# Nanobody recognition of a YCII-related domain protein

The target is a YCII-related domain-containing protein from Rhodobacterales: MPVANVVMFEFETSADLENWAEWYKRDGPFPNNEISLFVKTGETSAFGIASYPTEEDRVSGGKLRDALVKGDVPFKIKEIIPFGGPVLVEFIDGVLFPKRVK

The starting binder is a nanobody (VHH): QVQLVETGGGLVQPGGSLRLSCTASGFLSPVYWMNWVRQAPGKGLEWLSGINGVLGEISYADSVKGRFTISRDNAKNTLYLQMNSLQPDDTAVYFCARDRGLKPPRSPGDLAYWGQGTQVTVSS

In silico complex, binder last:
């Protein structure tokens, strides 16, 4: 069962939000990430959803994200609020994913 | 723009030690894997070691395990390679390098950013 980080981001500026998105397109995703969404929810706010095959991968992704909050990076993040848990339902193109094979 | 500069190479006698440094400039967060690679005269590239500064993960090639130690100073944005028990076969140009993305590299061909290299010569 996949597990995910769900993260609320608040950036210092709208340019910082866009710089995060551009950086993630270029250098992402975090290791072993299966699905990643970065949804703009306001001028300086976004929600990130990142799924992983294992809890260990989810924790590693969180450590990498947290280091970027503290780093000297081209996308200043004002605040993050992270949550984690199992992915209970996943549809892709209207198909339940992973497609069940039992 | 990422720039990598190696220092610390030189001439050393067999059995000796050297410490290589790689100073990074530009955006280079500890979230990236940083690597040491060498090229001996007339030979191909050999990946030696890699480190992820956030995850604390370290990997070594079998050829250098136990003799070489990779480390990173995140505050100084500097990568180190401590090389002990050097032998003539360790004579090479040593490079620091980084993958394009955040995943650990599988081979030297996966590395996108390279320093200019520093020469290490082990000779009597």
């Amino acid at each position: 069962m996949p597990v995910a980080n769900v993260v609320m981001f608040e950036f210092e500026t709208s340019a910082d939000l866009e710089n995060w998105a551009e950086w993630y397109k270029r250098d992402g995703p975090f290791p072993n990430n299966e699905i990643s969404l970065f949804v703009k929810t306001g001028e300086t706010s976004a929600f990130g959803i990142a799924s992983y095959p294992t809890e260990e991968d989810r924790v590693s992704g969180g450590k990498l994200r947290d280091a970027l909050v503290k780093g000297d990076v081209p996308f200043k993040i004002k605040e993050i609020i992270p949550f984690g848990g199992p992915v209970l339902v996943e549809f892709i193109d209207g198909v339940l994913f992973p497609k069940r094979v039992k | 723009q990422v720039q990598l500069v190696e220092t610390g190479g030189g001439l050393v006698q067999p059995g000796g030690s050297l410490r290589l440094s790689c100073t990074a400039s530009g955006f280079l967060s500890p979230v990236y894997w940083m690597n040491w690679v060498r090229q001996a005269p007339g030979k191909g590239l050999e990946w030696l070691s890699g480190i992820n500064g956030v995850l604390g993960e370290i990997s070594y090639a079998d050829s250098v395990k136990g003799r070489f130690t990779i480390s990173r100073d995140n505050a100084k944005n500097t990568l180190y390679l401590q090389m002990n028990s050097l032998q003539p076969d360790d004579t090479a140009v040593y490079f620091c390098a980084r993958d394009r993305g955040l995943k650990p590299p599988r081979s030297p061909g996966d590395l996108a950013y390279w320093g200019q290299g520093t020469q290490v010569t082990v000779s009597s």

The site combines helical target residues (Trp23, Arg26, Asp27, Ser60, Lys63, Leu64, Ala67 and Leu68) with loops running from Gly28 to Asn32 and from Gly71 to Val73. Numbering is sequential along each chain and follows no antibody scheme.

All structures and effects on binding here are computed predictions, not measurements. Each mutant is made from, and compared with, the current lead, the best design so far.

## Arginine 98 to glycine, leucine 102 to phenylalanine

This mutant is predicted to bind far more weakly than the starting design. Originally, binder Leu102 in CDR3 rests against target Trp23 and Phe30 and shares a backbone hydrogen bond with target Asp27, which binder Arg98 grazes. The mutant cannot be placed reliably, so crowding by the larger ring is only a possibility.

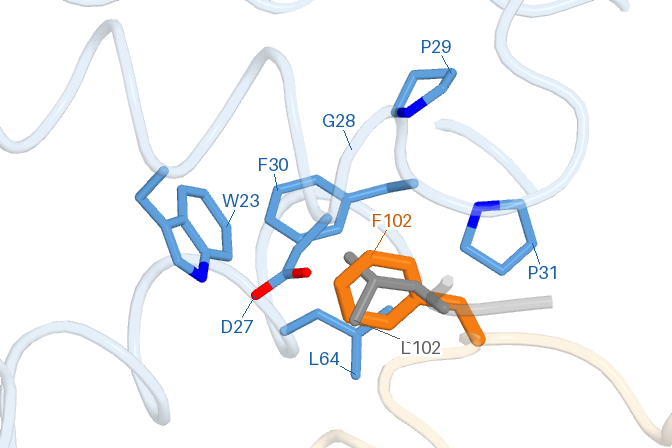
Leucine 102 to phenylalanine near target Trp23 and Phe30, with the old side chain gray, the new one orange and the target blue. Here and below, any dashes link polar atoms that lie close in one sampled model; only those that persist from model to model count as bonds in the text.

## Leucine 55 to tyrosine, arginine 100 to tyrosine, leucine 102 to glycine

Predicted binding is far worse, and no dependable arrangement emerges. In the lead, binder Leu55 lies against target Ser60, Lys63 and Leu64, while binder Arg100 brushes target Asp27. Glycine 102 has no side chain to offer the target's aromatic rings, a plausible cost that cannot be separated from those of the tyrosines.

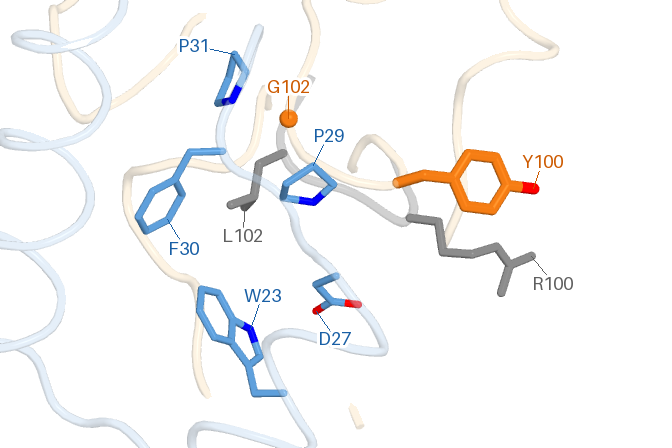
Leucine 102 to glycine and arginine 100 to tyrosine, overlaid on the earlier pose near target Trp23, Asp27 and Phe30.

## Tyrosine 32 to arginine, arginine 100 to glutamate

The mutant is predicted to bind much worse, and its position is uncertain. Binder Tyr32 in CDR1 normally hydrogen bonds to target Trp23 and Asp27 and leans on the latter. Flexible arginine may not reproduce that geometry, and glutamate 100 could repel the target's aspartate.

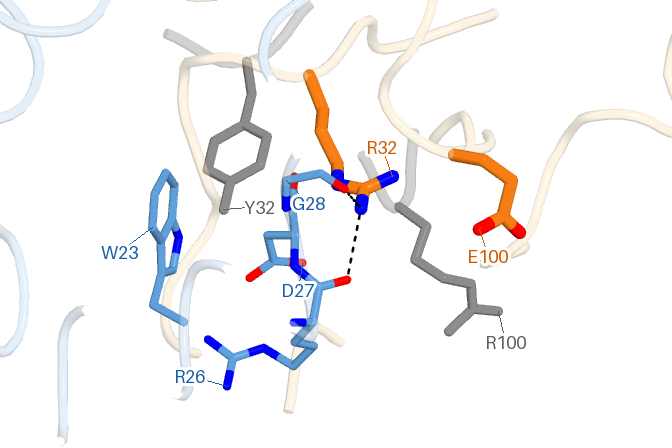
Tyrosine 32 to arginine and arginine 100 to glutamate beside target Trp23, Arg26 and Asp27.

## Phenylalanine 27 to tyrosine, tyrosine 32 to aspartate, leucine 102 to glutamine

Much weaker binding is predicted, without a trustworthy model of the complex. In the lead, binder Phe27 meets target Val73 and Pro74, so all three substitutions alter contact residues. Aspartate 32 would bring like charge toward target Asp27, and glutamine 102 a polar amide toward aromatic rings; either may contribute.

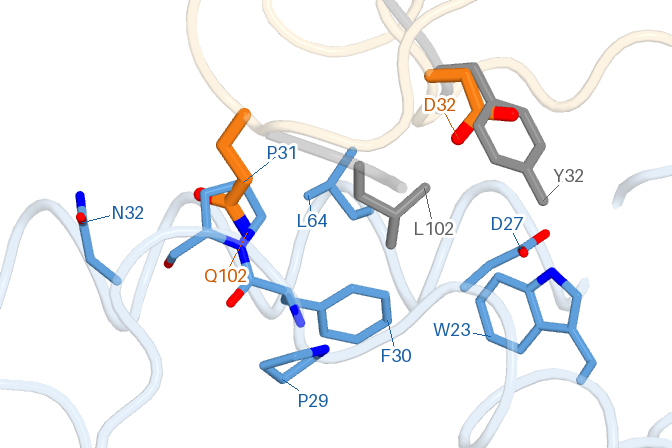
Leucine 102 to glutamine and tyrosine 32 to aspartate, superimposed on the earlier pose near target Trp23, Asp27 and Phe30.

## Glycine 56 to aspartate, glycine 101 to threonine, lysine 103 to glutamine

This mutant is predicted to bind better and becomes the current lead. Binder Thr101 packs against target Asp27, which glycine only skimmed. Binder Gln103 trades lysine's faint contact with target Pro31 for hydrogen bonds to the backbone of target Pro29 and Phe30, while binder Pro104 settles against target Pro31. Binder position 56 makes no lasting contact either way. The closer fit of CDR3 probably explains the gain, since an amide pairs well with exposed backbone, but no substitution is tested alone.

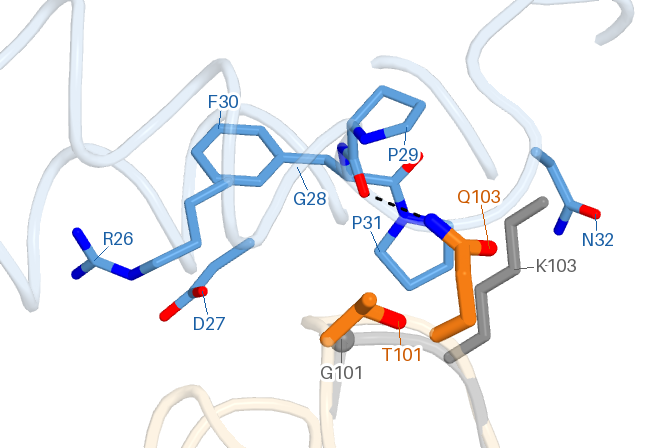
Lysine 103 to glutamine and glycine 101 to threonine along target Asp27, Pro29, Phe30 and Pro31.

## Serine 29 to phenylalanine, aspartate 99 to asparagine

Tighter binding is predicted, and both substitutions are carried forward. Neither position contacts the target steadily, before or after. Elsewhere, binder Leu28 gains packing against target Leu68 and Gly71, and binder Arg98 forms a salt bridge with target Asp27, although binder Leu55 leaves target Lys63. The effect appears indirect: removing a neighbouring negative charge, for example, might free the arginine.

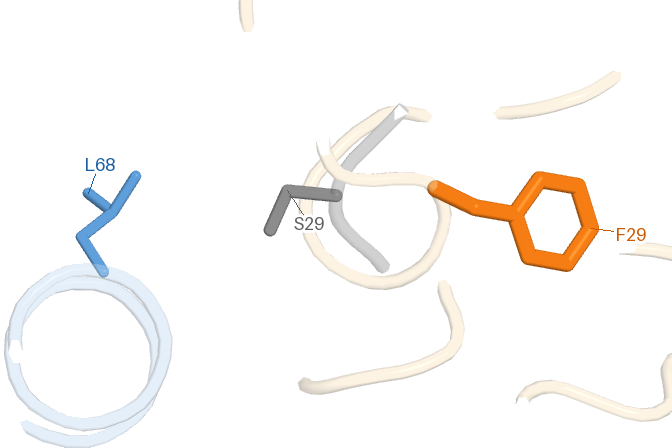
Serine 29 to phenylalanine, shown with target Leu68.

## Leucine 28 to arginine, tryptophan 33 to methionine

With this pair, the nanobody is predicted to bind far worse. Binder Arg28 keeps leucine's contacts with target Leu68, Gly71 and Val73 and adds a hydrogen bond to the backbone of target Ala67. However, binder Val31 shifts from target Leu64 to Ala67, and binder Pro104 loses target Pro31. Neither residue at binder position 33 engages the target steadily, though tryptophan may support the binding loops.

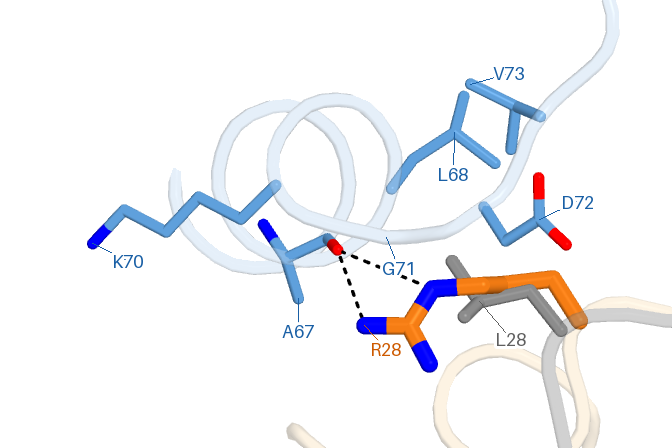
Leucine 28 to arginine among target Ala67, Leu68, Gly71 and Val73.

## Valine 31 to leucine, leucine 55 to isoleucine

The mutant is predicted to bind far more weakly. Binder residue 31 still meets target Leu64 and Leu68, and residue 55 still meets target Ser60 and Leu64. Target Asp27 gains packing from binder Leu102 but loses its salt bridge to binder Arg98. That loss may matter, though the contacts hardly explain so large a decline.

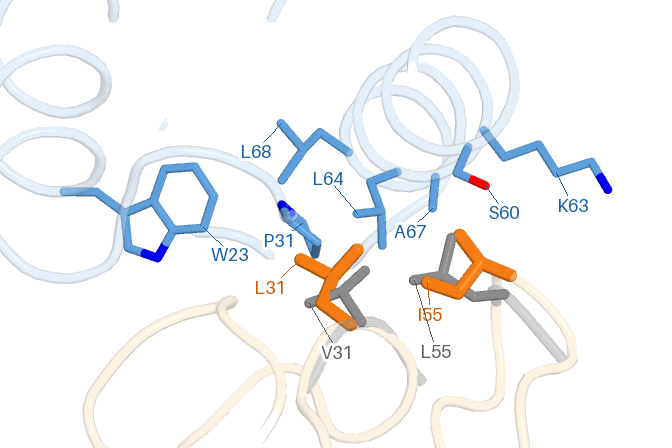
Valine 31 to leucine and leucine 55 to isoleucine facing target Ser60, Leu64 and Leu68.

## Leucine 28 to isoleucine, asparagine 52 to threonine, arginine 100 to lysine

Predicted binding is worse. Binder Ile28 retains target Leu68 and Val73 but exchanges Gly71 for Trp23 and Phe75. Binder position 52 loses a marginal contact with target Leu64, and binder Lys100 grazes target Asp27 as arginine does. Reaching new hydrophobic partners evidently does not guarantee an improvement.

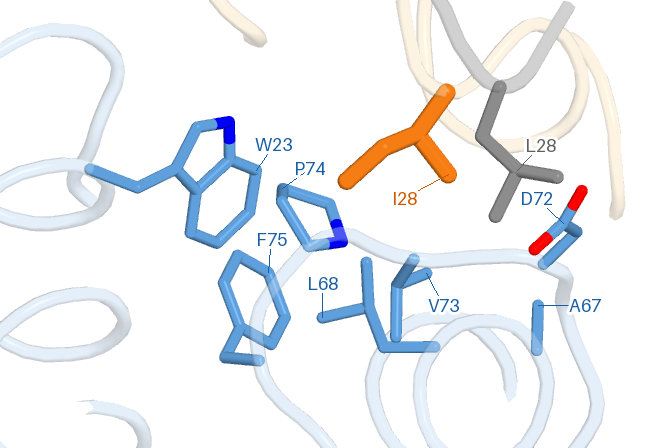
Leucine 28 to isoleucine with target Trp23, Leu68, Val73 and Phe75.

## Asparagine 52 to tyrosine, leucine 102 to tyrosine

This combination is predicted to bind much worse and finds no convincing placement. As with phenylalanine, a ring at binder position 102 may fit target Trp23 and Phe30 less well than leucine. Added bulk at binder position 52, near target Leu64, could also be responsible.

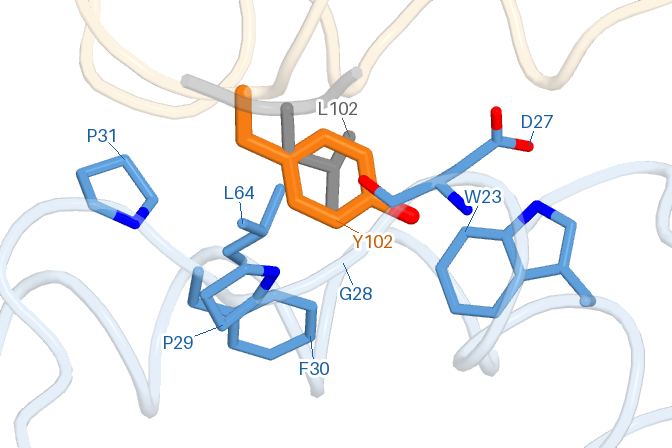
Leucine 102 to tyrosine beside target Trp23, Asp27 and Phe30.

## Proline 105 to serine, alanine 112 to glycine

The mutant is predicted to bind more tightly and takes over as the current lead. Neither CDR3 position holds a steady target contact in either form, so contacts do not explain the gain. Both substitutions allow more backbone freedom, which might help the loop settle.

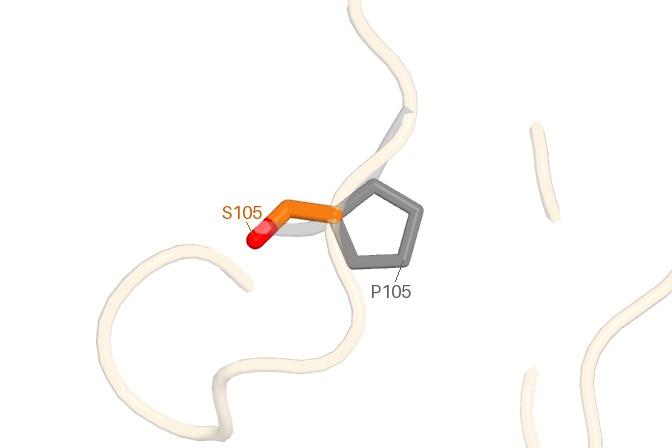
Proline 105 to serine, with no target residue near enough to draw.

## Asparagine 52 to proline, threonine 101 to phenylalanine

Far weaker binding is predicted, with the docking left unresolved. Phenylalanine may be too bulky where binder Thr101 meets target Asp27. Proline replaces a residue that only brushes target Leu64, but its constrained backbone could distort CDR2.

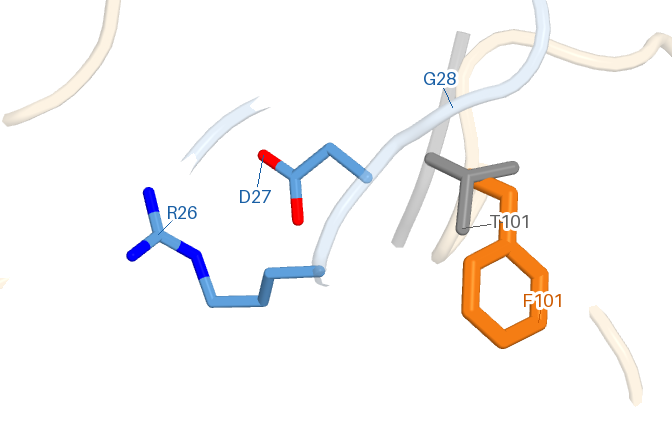
Threonine 101 to phenylalanine near target Arg26, Asp27 and Gly28.

## Leucine 28 to valine, valine 54 to aspartate

This mutant is predicted to bind far worse. The shorter binder Val28 keeps target Gly71 but loses Leu68 and Val73. Whereas binder Val54 packs against target Lys63, Leu64 and Ala67, aspartate scarcely reaches Ser60 and Lys63, and binder Leu55 also comes away from target Ser60 and Leu64. Lost hydrophobic packing in both loops is the likely cause.

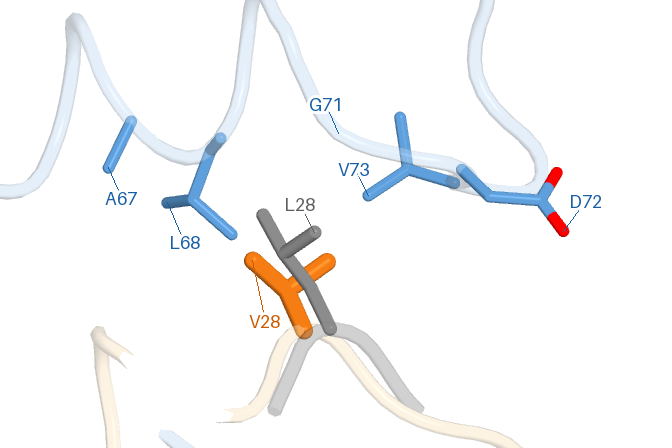
Leucine 28 to valine opposite target Leu68, Gly71 and Val73.

## Valine 31 to isoleucine, glutamine 103 to isoleucine

Here the prediction is for weaker binding. Binder Ile31 adds target Trp23 to valine's contacts with Leu64 and Leu68. Binder Ile103 rests on target Pro29, but its side chain cannot make the hydrogen bond that the lead's glutamine retains with that backbone. The extra packing may not repay this loss.

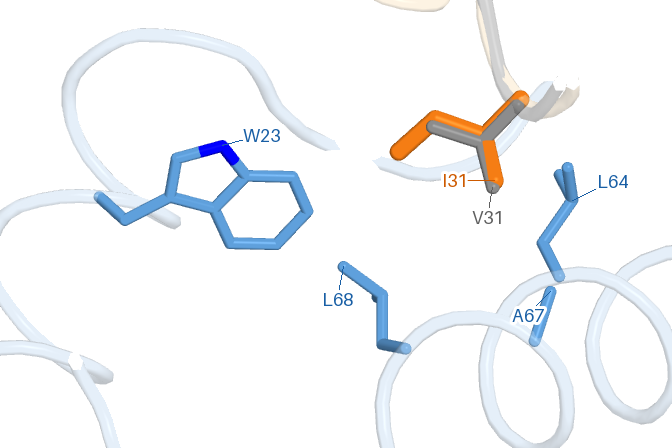
Valine 31 to isoleucine among target Trp23, Leu64 and Leu68.

## Leucine 28 to histidine, leucine 102 to asparagine, proline 104 to glutamine

The mutant is predicted to bind much more weakly, and no reliable complex is obtained. In the lead, these binder residues cover target Leu68 and Val73, Trp23 and Phe30, and Pro31, respectively. More polar replacements probably suit those nonpolar surfaces poorly.

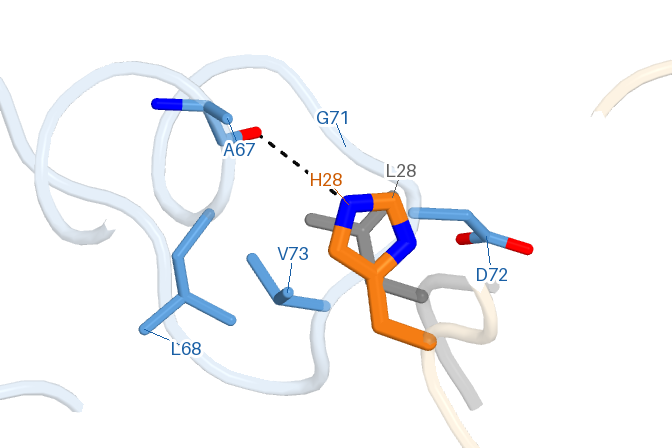
Leucine 28 to histidine near target Leu68, Gly71 and Val73.

## Leucine 28 to arginine, glutamate 57 to isoleucine, isoleucine 58 to threonine

Binding is predicted to be worse. Binder Arg28 again preserves leucine's packing and hydrogen bonds to the backbone of target Ala67, which binder Val31 now also meets. Binder positions 57 and 58 remain without steady target contacts. The contacts show no obvious defect, but partly burying a charge could penalize both Arg28 mutants.

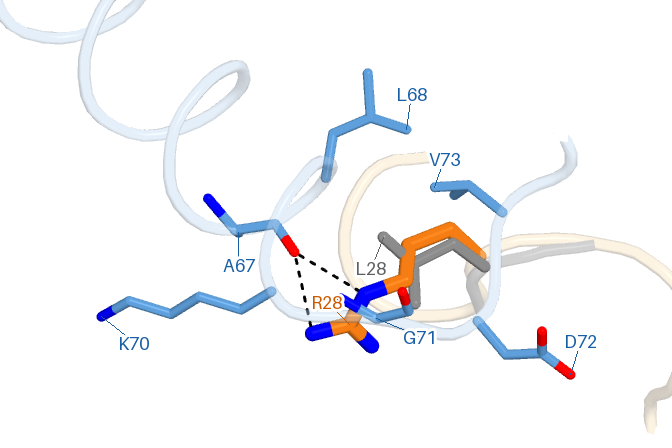
Leucine 28 to arginine beside target Ala67, Leu68 and Val73.

## Tyrosine 32 to methionine, valine 54 to leucine, threonine 101 to aspartate

Much worse binding is predicted, with no credible pose to inspect. Methionine lacks the hydroxyl that binder Tyr32 offers target Trp23 and Asp27, and aspartate 101 could repel the latter. Leucine 54 may also crowd the target helix around Leu64.

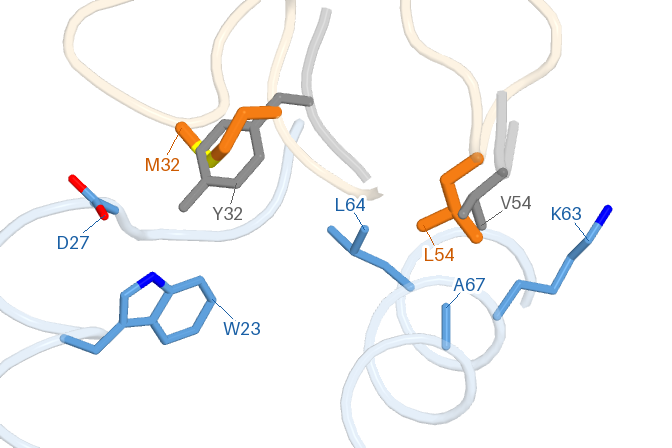
Valine 54 to leucine and tyrosine 32 to methionine with target Trp23, Asp27, Lys63 and Leu64.

## The resulting design and what the target favors

The best design is the lead that acquires serine 105 and glycine 112, having already gained Phe29, Asp56, Asn99, Thr101 and Gln103. It is predicted to bind far better than the starting nanobody, with moderate confidence in the modelled interface.

Its sequence is: QVQLVETGGGLVQPGGSLRLSCTASGFLFPVYWMNWVRQAPGKGLEWLSGINGVLDEISYADSVKGRFTISRDNAKNTLYLQMNSLQPDDTAVYFCARNRTLQPSRSPGDLGYWGQGTQVTVSS

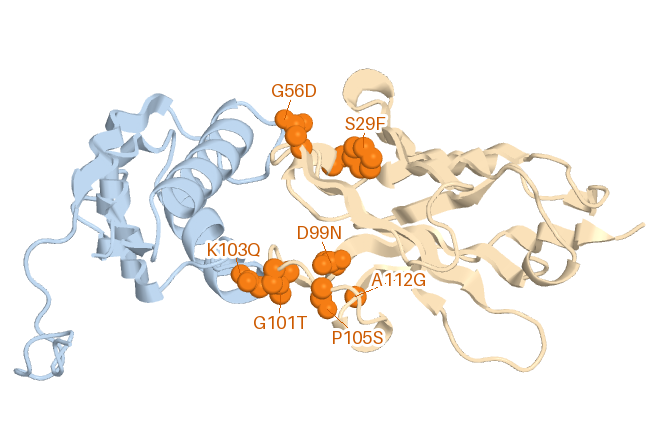
The whole final complex, with the target pale blue, the binder pale orange and side chains that differ from the start as orange spheres.

The predictions favor closely fitted aliphatic side chains on the target's nonpolar surfaces: binder Leu102 against target Trp23 and Phe30, binder Leu28 against target Leu68, Gly71 and Val73, and binder Val31, Val54 and Leu55 along the helix bearing target Leu64. Around target Asp27, they favor a binder with a hydrogen-bonding Tyr32, a positive Arg98 and a compact Thr101. The adjoining target loop suits an amide at binder position 103 and a proline at 104.

Because substitutions always come in groups, individual preferences remain inferences. Still, the predictions argue against replacing binder Tyr32 or Leu102, bringing acids toward target Asp27, or changing the size, branching or polarity of the aliphatic contacts. They favor preserving that core while refining CDR3 and nearby residues outside the interface.